The target is a DUF3572 family protein from a Rhodospirillaceae bacterium, possibly a single domain of it. Its binding site is largely helical, with a nonpolar surface beside an acidic loop.

Target sequence: MKLARDRAEVLALQALAFIASDEDLLPRFLALTGMDVDGLRTAAGETGTLIAVMDFIMFDDTLVGRFAEFASLEPDVAGQIRFALAGPEVDPV

The binder is an antibody Fv, which starts as: VH: QVQLVQSGAEVKKPGSSVKVSCKASGGLFSLQLISWVRQAPGQGLEWMGGILQTLGSANYAQKFQGRVTITADESTSTAYMELSSLRSEDTAVYYCARLMRKRKGLTFDVWGKGTTVTVSS VL: QSVLTQPPSVSAAPGQKVTISCSGSSSNIGRNSVSWYQQLPGTAPKLLIYDDDERPSGIPDRFSGSKSGTSATLGITGLQTGDEADYYCGTTSASPNPKAVFGGGTKLTVL

A model of the two together, with the target as the first chain:
């Protein structure tokens, strides 16, 4: 089932909360993206930030599973979120 | 350097309600878990409930279910706890605290200074 | 009536050692990490130990924690009069709906 863009943004914000409430993940994400806390707070709703969040999680199967548990989702939803967020140029098939 | 700044002391009559605020500064308020813990005079700490605004839901201790409402306002980085049908035994200091995941689990790593609520007639 | 049981008080002289126990069950201490909080008189609680045995920055190494099965212990060596406080153990269940429980607290007196 194709995930709606609005729903994907809500779920990606939950993925950001999963990272931000973790002492180890938050500094790793900030370092990877070159952000500081104030920068992340300002940019949290931007599509580019949410894509970076999903890429960070999907790099590690363990994080995919932990995020899914955190948000009460099936593990395959993370990929659907990432795909829906990237849709501006090409819709997934 | 996250700080939690709480509203001032309240004096209330039995049967009324109180709403305490907790403003976060320097942090990722809507993305982090905020809980409420109370302490009656001479008593221990008692968890009341908490909220993560991006999940859109609050979680409550069974003892307070039906009397407590925890909400958050992202635009002001403020969490609220409202306790209704107040009784004298609700006289306590009410703390907000941030719950953060460490390597093995969750812990309250930042605490507000507390808000004293006195219920007397 | 606390879910986690602590002695109501402990005491010792300056320079001595005390331990404070925290007894729970498989549903709390047995599956979740233990934290300890220090509450100095008239102040808010402060995180003292997390993850069973880790110290936050600024907490001296004379404070230690341990956990075995469904019990946890806070150790304090080299007691100072400034250590007089209430000490609470606590556990928190997993997200997204975490639930926290605390011990009844232990008053430490340094005589």
């Amino acid at each position: 089932m194709k995930l709606a863009r609005d729903r994907a943004e809500v779920l990606a914000l939950q993925a950001l909360a999963f990272i931000a409430s973790d002492e180890d993940l938050l500094p790793r994400f900030l370092a990877l993206t070159g952000m500081d806390v104030d920068g992340l707070r300002t940019a949290a709703g931007e599509t580019g930030t949410l894509i970076a969040v999903m890429d960070f999680i999907m790099f590690d199967d363990t994080l995919v599973g932990r995020f899914a548990e955190f948000a009460s989702l099936e593990p395959d939803v993370a990929g659907q979120i990432r795909f829906a967020l990237a849709g501006p140029e090409v819709d997934p098939v | 350097q996250v700080q939690l700044v709480q509203s001032g002391a309240e004096v209330k009559k039995p049967g009324s309600s109180v709403k305490v605020s907790c403003k976060a500064s320097g942090g990722l308020f809507s993305l982090q878990l905020i809980s409420w813990v109370r302490q009656a005079p001479g008593q221990g700490l008692e968890w009341m409930g908490g909220i993560l605004q991006t999940l859109g839901s609050a979680n409550y201790a069974q003892k307070f279910q039906g009397r407590v409402t925890i909400t958050a306002d992202e635009s002001t980085s403020t969490a609220y706890m409202e306790l209704s049908s107040l009784r004298s035994e609700d006289t306590a200091v009410y703390y907000c605290a941030r719950l953060m995941r460490k390597r093995k689990g969750l812990t309250f790593d930042v605490w507000g200074k507390g808000t004293t609520v006195t219920v007397s007639s | 009536q606390s879910v986690l049981t602590q002695p109501p008080s402990v005491s010792a002289a300056p320079g001595q050692k005390v331990t404070i126990s925290c007894s729970g069950s498989s549903s709390n201490i047995g599956r979740n990490s233990v934290s300890w909080y220090q509450q100095l008189p008239g102040t808010a609680p402060k995180l003292l130990i997390y993850d069973d045995d880790e110290r936050p920055s600024g907490i001296p190494d004379r404070f230690s924690g341990s956990k075995s099965g469904t019990s946890a212990t806070l150790g304090i060596t080299g007691l100072q009069t400034g250590d007089e406080a209430d000490y609470y153990c606590g556990t928190t269940s997993a997200s997204p709906n975490p639930k926290a429980v605390f011990g009844g607290g232990t008053k430490l007196t340094v005589l």

Numbering is sequential along each chain. Binder residues are marked VH or VL, and unmarked residues belong to the target. All structures and effects on binding are a computational model's plausible guesses, not measurements.

At the start, VH Leu28 in CDR-H1 rests against Leu26, Val37, Leu40 and Arg41. VH Leu31, VH Gln32 and CDR-H2 line the helix from Gln14 to Ala20. CDR-H3 follows Ser21, Asp22 and Glu23, while VL Ser95 meets Phe70.

The first mutant is VH p.Met100Leu, in CDR-H3. All told, it is predicted to bind the target more weakly. Methionine lies along Ser21, Asp22 and Glu23, and with leucine the antibody cannot be placed reliably. A flexible, unbranched side chain may follow this surface better, but there are no trustworthy new contacts to confirm that.

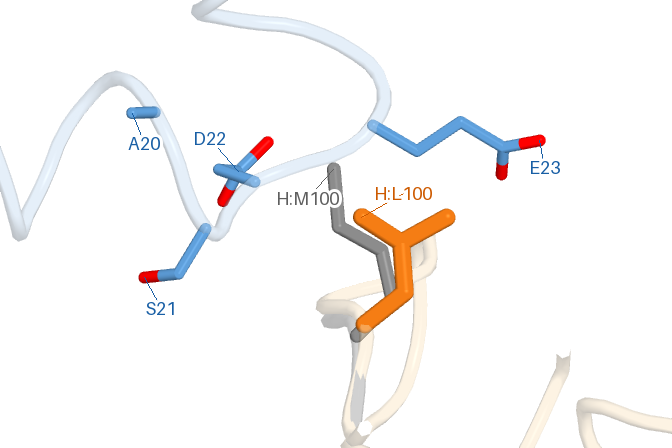
VH p.Met100Leu is overlaid on the earlier pose near Ala20, Ser21, Asp22 and Glu23, with the old side chain gray, the new one orange and target residues blue. Dashes in these pictures mark polar contacts in a single prediction; the text follows the consensus of the predictions, so the two can differ.

With VH p.Arg103Gly + p.Leu106Arg applied in CDR-H3, predicted binding is about the same. VH Arg103 only grazes Glu23 and Asp24, and glycine still brushes Glu23. VH Leu106 has no stable partner, whereas its replacement just reaches Phe70, and VL Ser95 loses its contact with that ring. The starting design is kept.

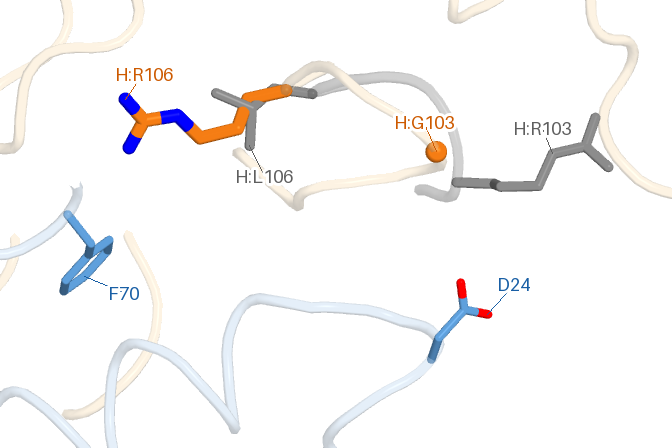
VH p.Arg103Gly + p.Leu106Arg is shown with Asp24 and Phe70.

The binder with VH p.Gln32Glu + p.Leu52Ile is expected to underperform the starting design. VH Gln32 hydrogen-bonds to the Ala20 backbone and VH Leu52, in CDR-H2, sits against Ala17, but the mutant has no dependable binding geometry. Charged glutamate cannot donate a hydrogen bond as glutamine can, and isoleucine branches closer to the backbone than leucine. Either change could be responsible.

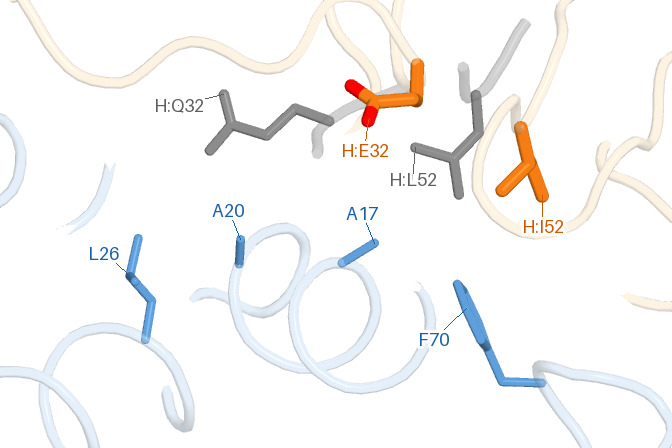
VH p.Gln32Glu + p.Leu52Ile is overlaid on the earlier pose beside Ala17, Ala20, Leu26 and Phe70.

Next comes VH p.Thr54Ile + p.Arg101Asn, which is modelled as binding more weakly than the starting design. VH Thr54, in CDR-H2, skims Leu13, Gln14 and Ala17. VH Arg101, in CDR-H3, leans on Asp22 and forms backbone-to-backbone hydrogen bonds with Ser21 and Glu23. Its charge may suit the acidic loop despite nearby Arg66, though the mutant's placement is too uncertain to read and neither substitution is tested alone.

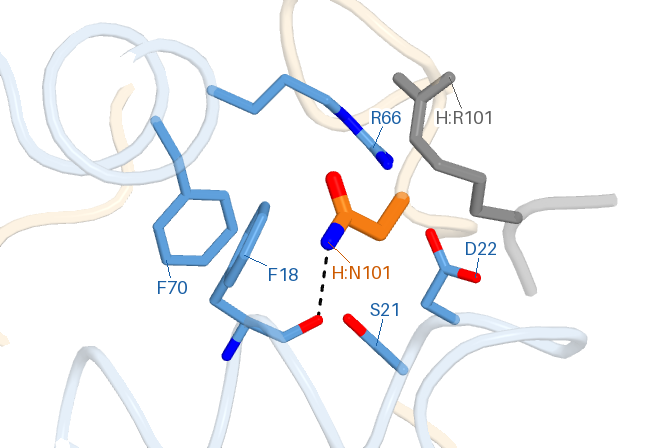
VH p.Arg101Asn is shown with Phe18, Ser21, Asp22, Arg66 and Phe70.

With VH p.Arg103Gly applied alone, predicted binding is enhanced. Glycine gives up a faint touch on Asp24 and keeps one on Glu23, while VH Leu31 gains a backbone hydrogen bond to Ser21. A small, flexible residue may let the loops settle more comfortably, and the earlier pairing suggests that VH p.Leu106Arg cancels the benefit. This mutant becomes the best design so far.

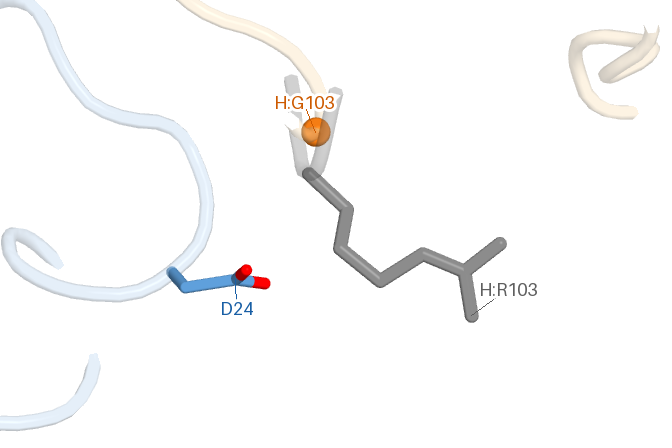
VH p.Arg103Gly is shown beside Asp24.

The binder with VH p.Gly105Gln added in CDR-H3 roughly matches the best design so far in the predictions. Neither residue holds a contact with the target. Elsewhere, VH Arg101 gains packing against Phe18 and a hydrogen bond to its backbone, but VH Leu31 loses Ala17 and its bond to Ser21, and VH Leu52 loses a contact with Phe70. These shifts may offset one another, and the substitution is dropped.

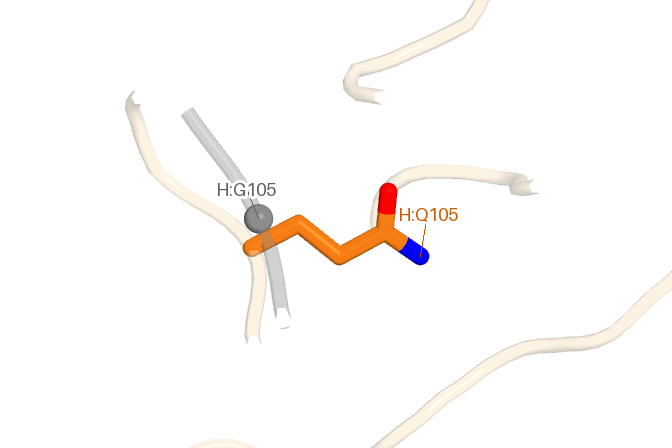
VH p.Gly105Gln is shown with no target residue near enough to draw.

The next mutant, VH p.Leu33Phe + p.Thr54Gln, alters CDR-H1 and CDR-H2. All told, it is predicted to bind more strongly. VH Leu33 only brushes Ser21, whereas phenylalanine lies against the aromatic Phe70. VH Gln54 replaces threonine's glancing contacts with packing on Leu13 and a backbone hydrogen bond to Gln14. VH Leu52 loses Phe70 in the process. Both larger side chains plausibly close gaps, so neither takes sole credit, and both are carried forward.

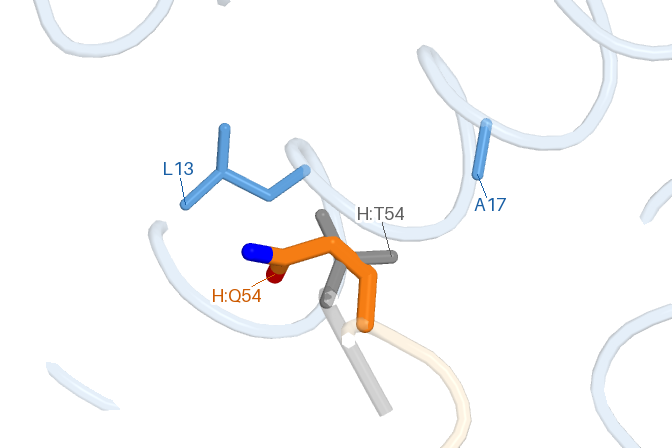
VH p.Thr54Gln is shown with Leu13 and Ala17.

With VH p.Phe33Pro applied to this design, computed binding is greatly reduced. Proline gives up the Phe70 contact and scarcely reaches Ser21. VH Leu31 also loses its hydrogen bond to Ser21, and VH Leu52 comes away from Ala17. Besides removing the aromatic ring, proline restricts the backbone, which may explain why the disturbance spreads.

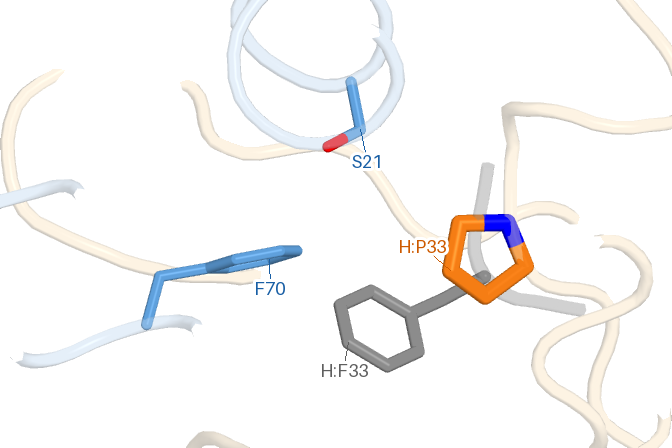
VH p.Phe33Pro is shown with Ser21 and Phe70.

The binder with VH p.Leu28Lys is predicted to fall far short of the best design so far. Leucine nestles against Leu26, Val37 and Arg41, and with lysine no convincing complex emerges. Burying a positive charge among nonpolar side chains, next to an arginine, is probably costly.

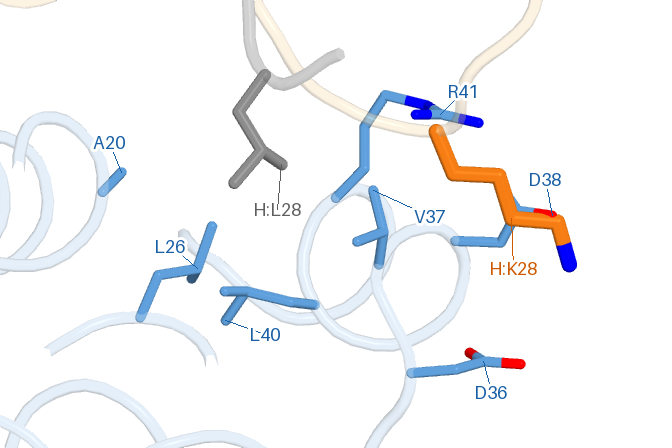
VH p.Leu28Lys is overlaid on the earlier pose among target residues including Leu26, Val37, Leu40 and Arg41.

All told, the VH p.Leu31Ile + p.Leu52Ile mutant is expected to bind much more weakly. VH Ile31 keeps Leu16 and Ala20 but loses Ala17 and the bond to Ser21, and VH Ile52 now only grazes Ala17. VH Leu55 and VL Ser95 both leave Phe70. New contacts, of VH Leu28 with Leu40, VH Leu55 with Leu13 and VL Pro96 with Ala71, do not compensate. Since the two amino acids are similarly hydrophobic, shape around Ala17 is a likely cause, although the blame cannot be divided between the positions.

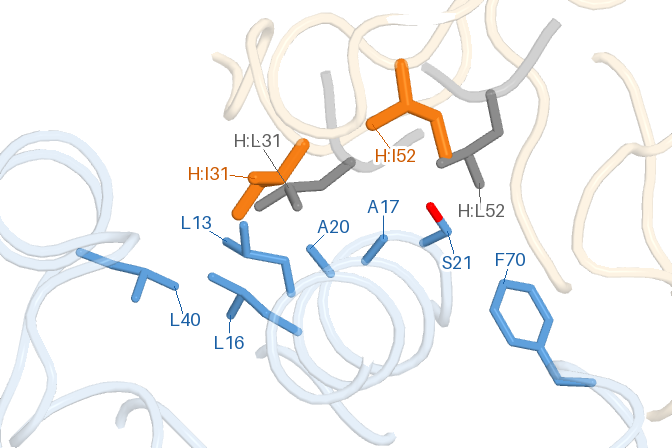
VH p.Leu31Ile + p.Leu52Ile is shown with target residues including Leu16, Ala17, Ala20, Ser21 and Phe70.

With VH p.Leu31Phe + VL p.Ser93Thr applied, modelled binding improves. Phenylalanine keeps Leu16 and Ala17 and extends to Leu13 and Ala44. It gives up Ala20 and the bond to Ser21, while VH Leu28 picks up Ala20 and Leu40. In CDR-L3, neither VL Ser93 nor VL Thr93 steadily touches the target. The ring's reach across a nonpolar surface is an appealing explanation, but its effect is not isolated. Both substitutions join the best design so far.

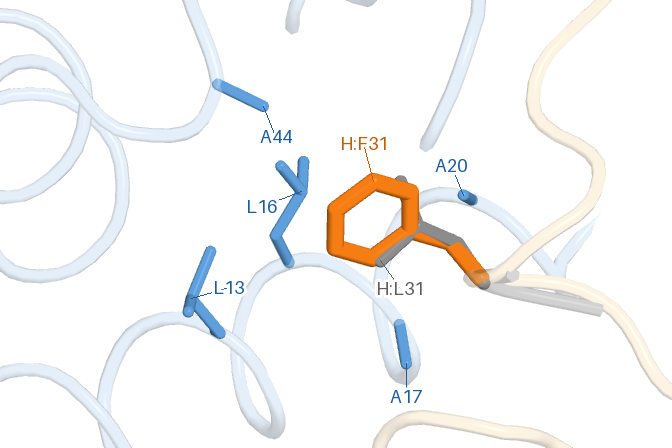
VH p.Leu31Phe is shown with Leu13, Leu16, Ala17, Ala20 and Ala44.

The binder with VH p.Phe31Leu + p.Gln54Ser trails the best design so far by a wide predicted margin. Leucine regains Ala20 but withdraws from Leu13 and Ala44. Serine loses the hydrogen bond to Gln14 and only skims Leu13 and Ala17. VH Leu28 and VH Gln32 also lose their packing against Ala20, as does VH Leu52 against Ala17. Shrinking both side chains appears to loosen the fit along the helix.

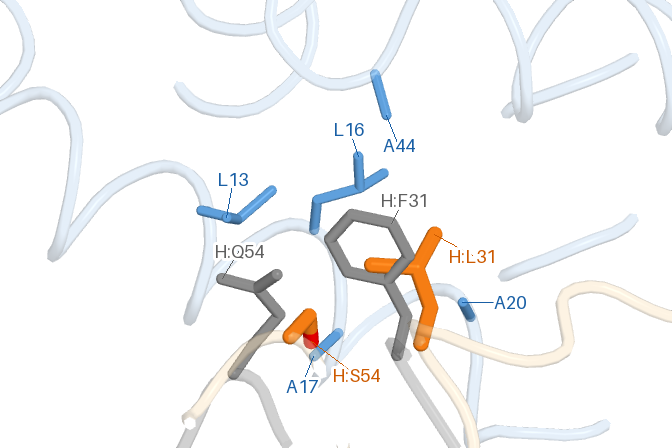
VH p.Phe31Leu + p.Gln54Ser is shown with Leu13, Leu16, Ala17, Ala20 and Ala44.

VH p.Gly105Gln is then tried again, on the best design so far. All told, it is predicted to bind about as well. Neither glycine nor glutamine engages the target, and this time no contacts shift elsewhere. Glycine stays.

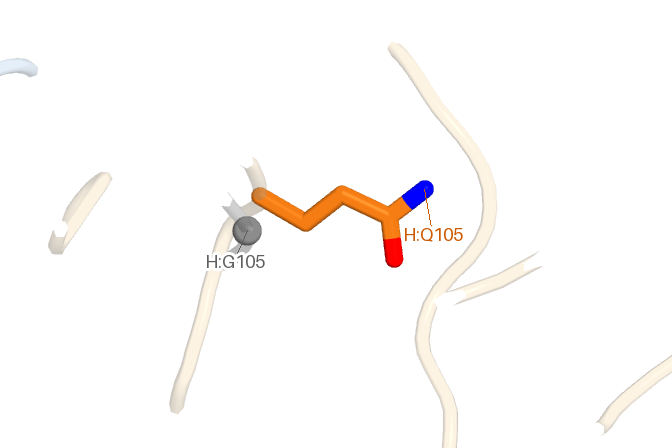
VH p.Gly105Gln is shown without target residues, as none lies close enough.

With VH p.Lys104Arg applied in CDR-H3, binding is expected to be maintained. The positive charge is preserved and neither side chain has a lasting partner on the target, so there is presumably little to gain or lose. Lysine is retained.

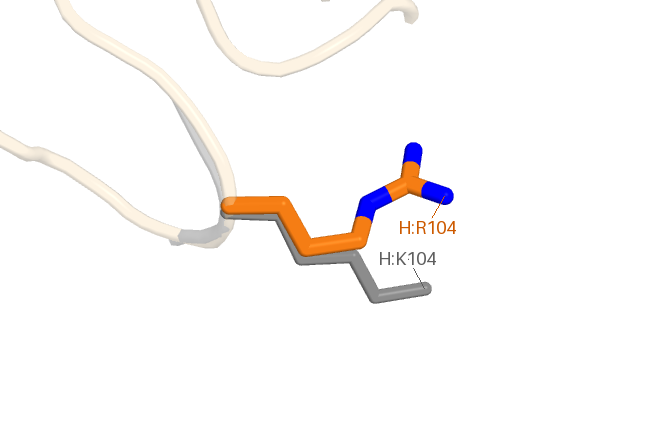
VH p.Lys104Arg is shown with no target residue in drawing range.

The binder with VH p.Ser30Gly is computed to be about level with the best design so far. Although this CDR-H1 position lies between VH Leu28 and VH Phe31, neither serine nor glycine makes a stable target contact. The substitution is not adopted.

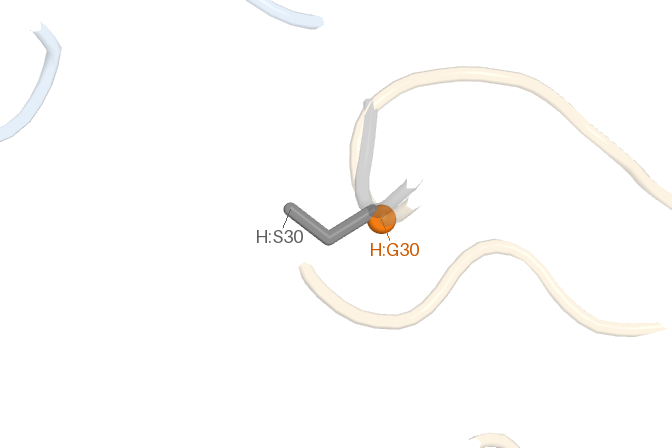
VH p.Ser30Gly is shown with no target residue close enough to include.

The best design overall carries VH p.Leu31Phe + p.Leu33Phe + p.Thr54Gln + p.Arg103Gly and VL p.Ser93Thr. It is predicted to bind far better than the starting design, through a confidently modelled interface.

Its sequence is: VH: QVQLVQSGAEVKKPGSSVKVSCKASGGLFSFQFISWVRQAPGQGLEWMGGILQQLGSANYAQKFQGRVTITADESTSTAYMELSSLRSEDTAVYYCARLMRKGKGLTFDVWGKGTTVTVSS VL: QSVLTQPPSVSAAPGQKVTISCSGSSSNIGRNSVSWYQQLPGTAPKLLIYDDDERPSGIPDRFSGSKSGTSATLGITGLQTGDEADYYCGTTTASPNPKAVFGGGTKLTVL

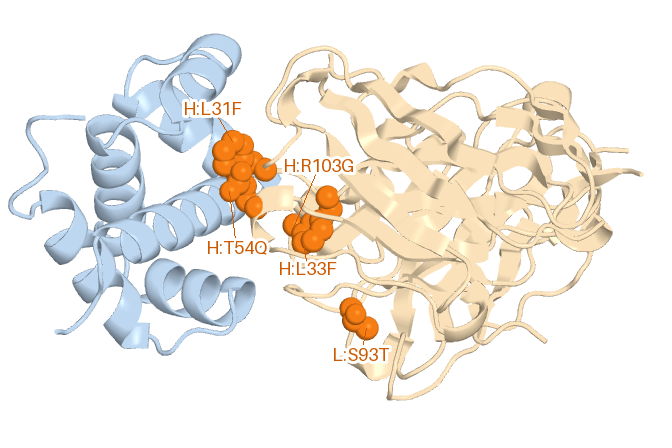
The whole final complex is shown with the target pale blue, the binder pale orange and the side chains that differ from the start as orange spheres.

For this target, the predictions favor well-fitted hydrophobic side chains across the helices. They favor leucine at VH 28 against Leu26, Val37 and Leu40, phenylalanine at VH 31 spanning Leu13, Leu16, Ala17 and Ala44, and phenylalanine at VH 33 on Phe70, which VH Leu55 and VL Ser95 also touch. VH Leu52 covers Ala17, and glutamines at VH 32 and VH 54 provide hydrogen bonds to Ala20 and Gln14. Along the acidic loop, the favored arrangement is a flexible VH Met100, then VH Arg101 and VH Lys102 in salt bridges with Asp22 and Glu23, then glycine at VH 103. Several of these preferences rest on paired substitutions, and VH Leu55, VH Lys102 and VL Ser95 are never varied.

The substitutions tried at VH 30, VH 104 and VH 105 offer no predicted gain. The predictions disfavor lysine at VH 28, proline at VH 33 and leucine at VH 100. They also disfavor the paired changes that put isoleucine against Ala17, remove VH Arg101, or shrink VH 31 and VH 54 together.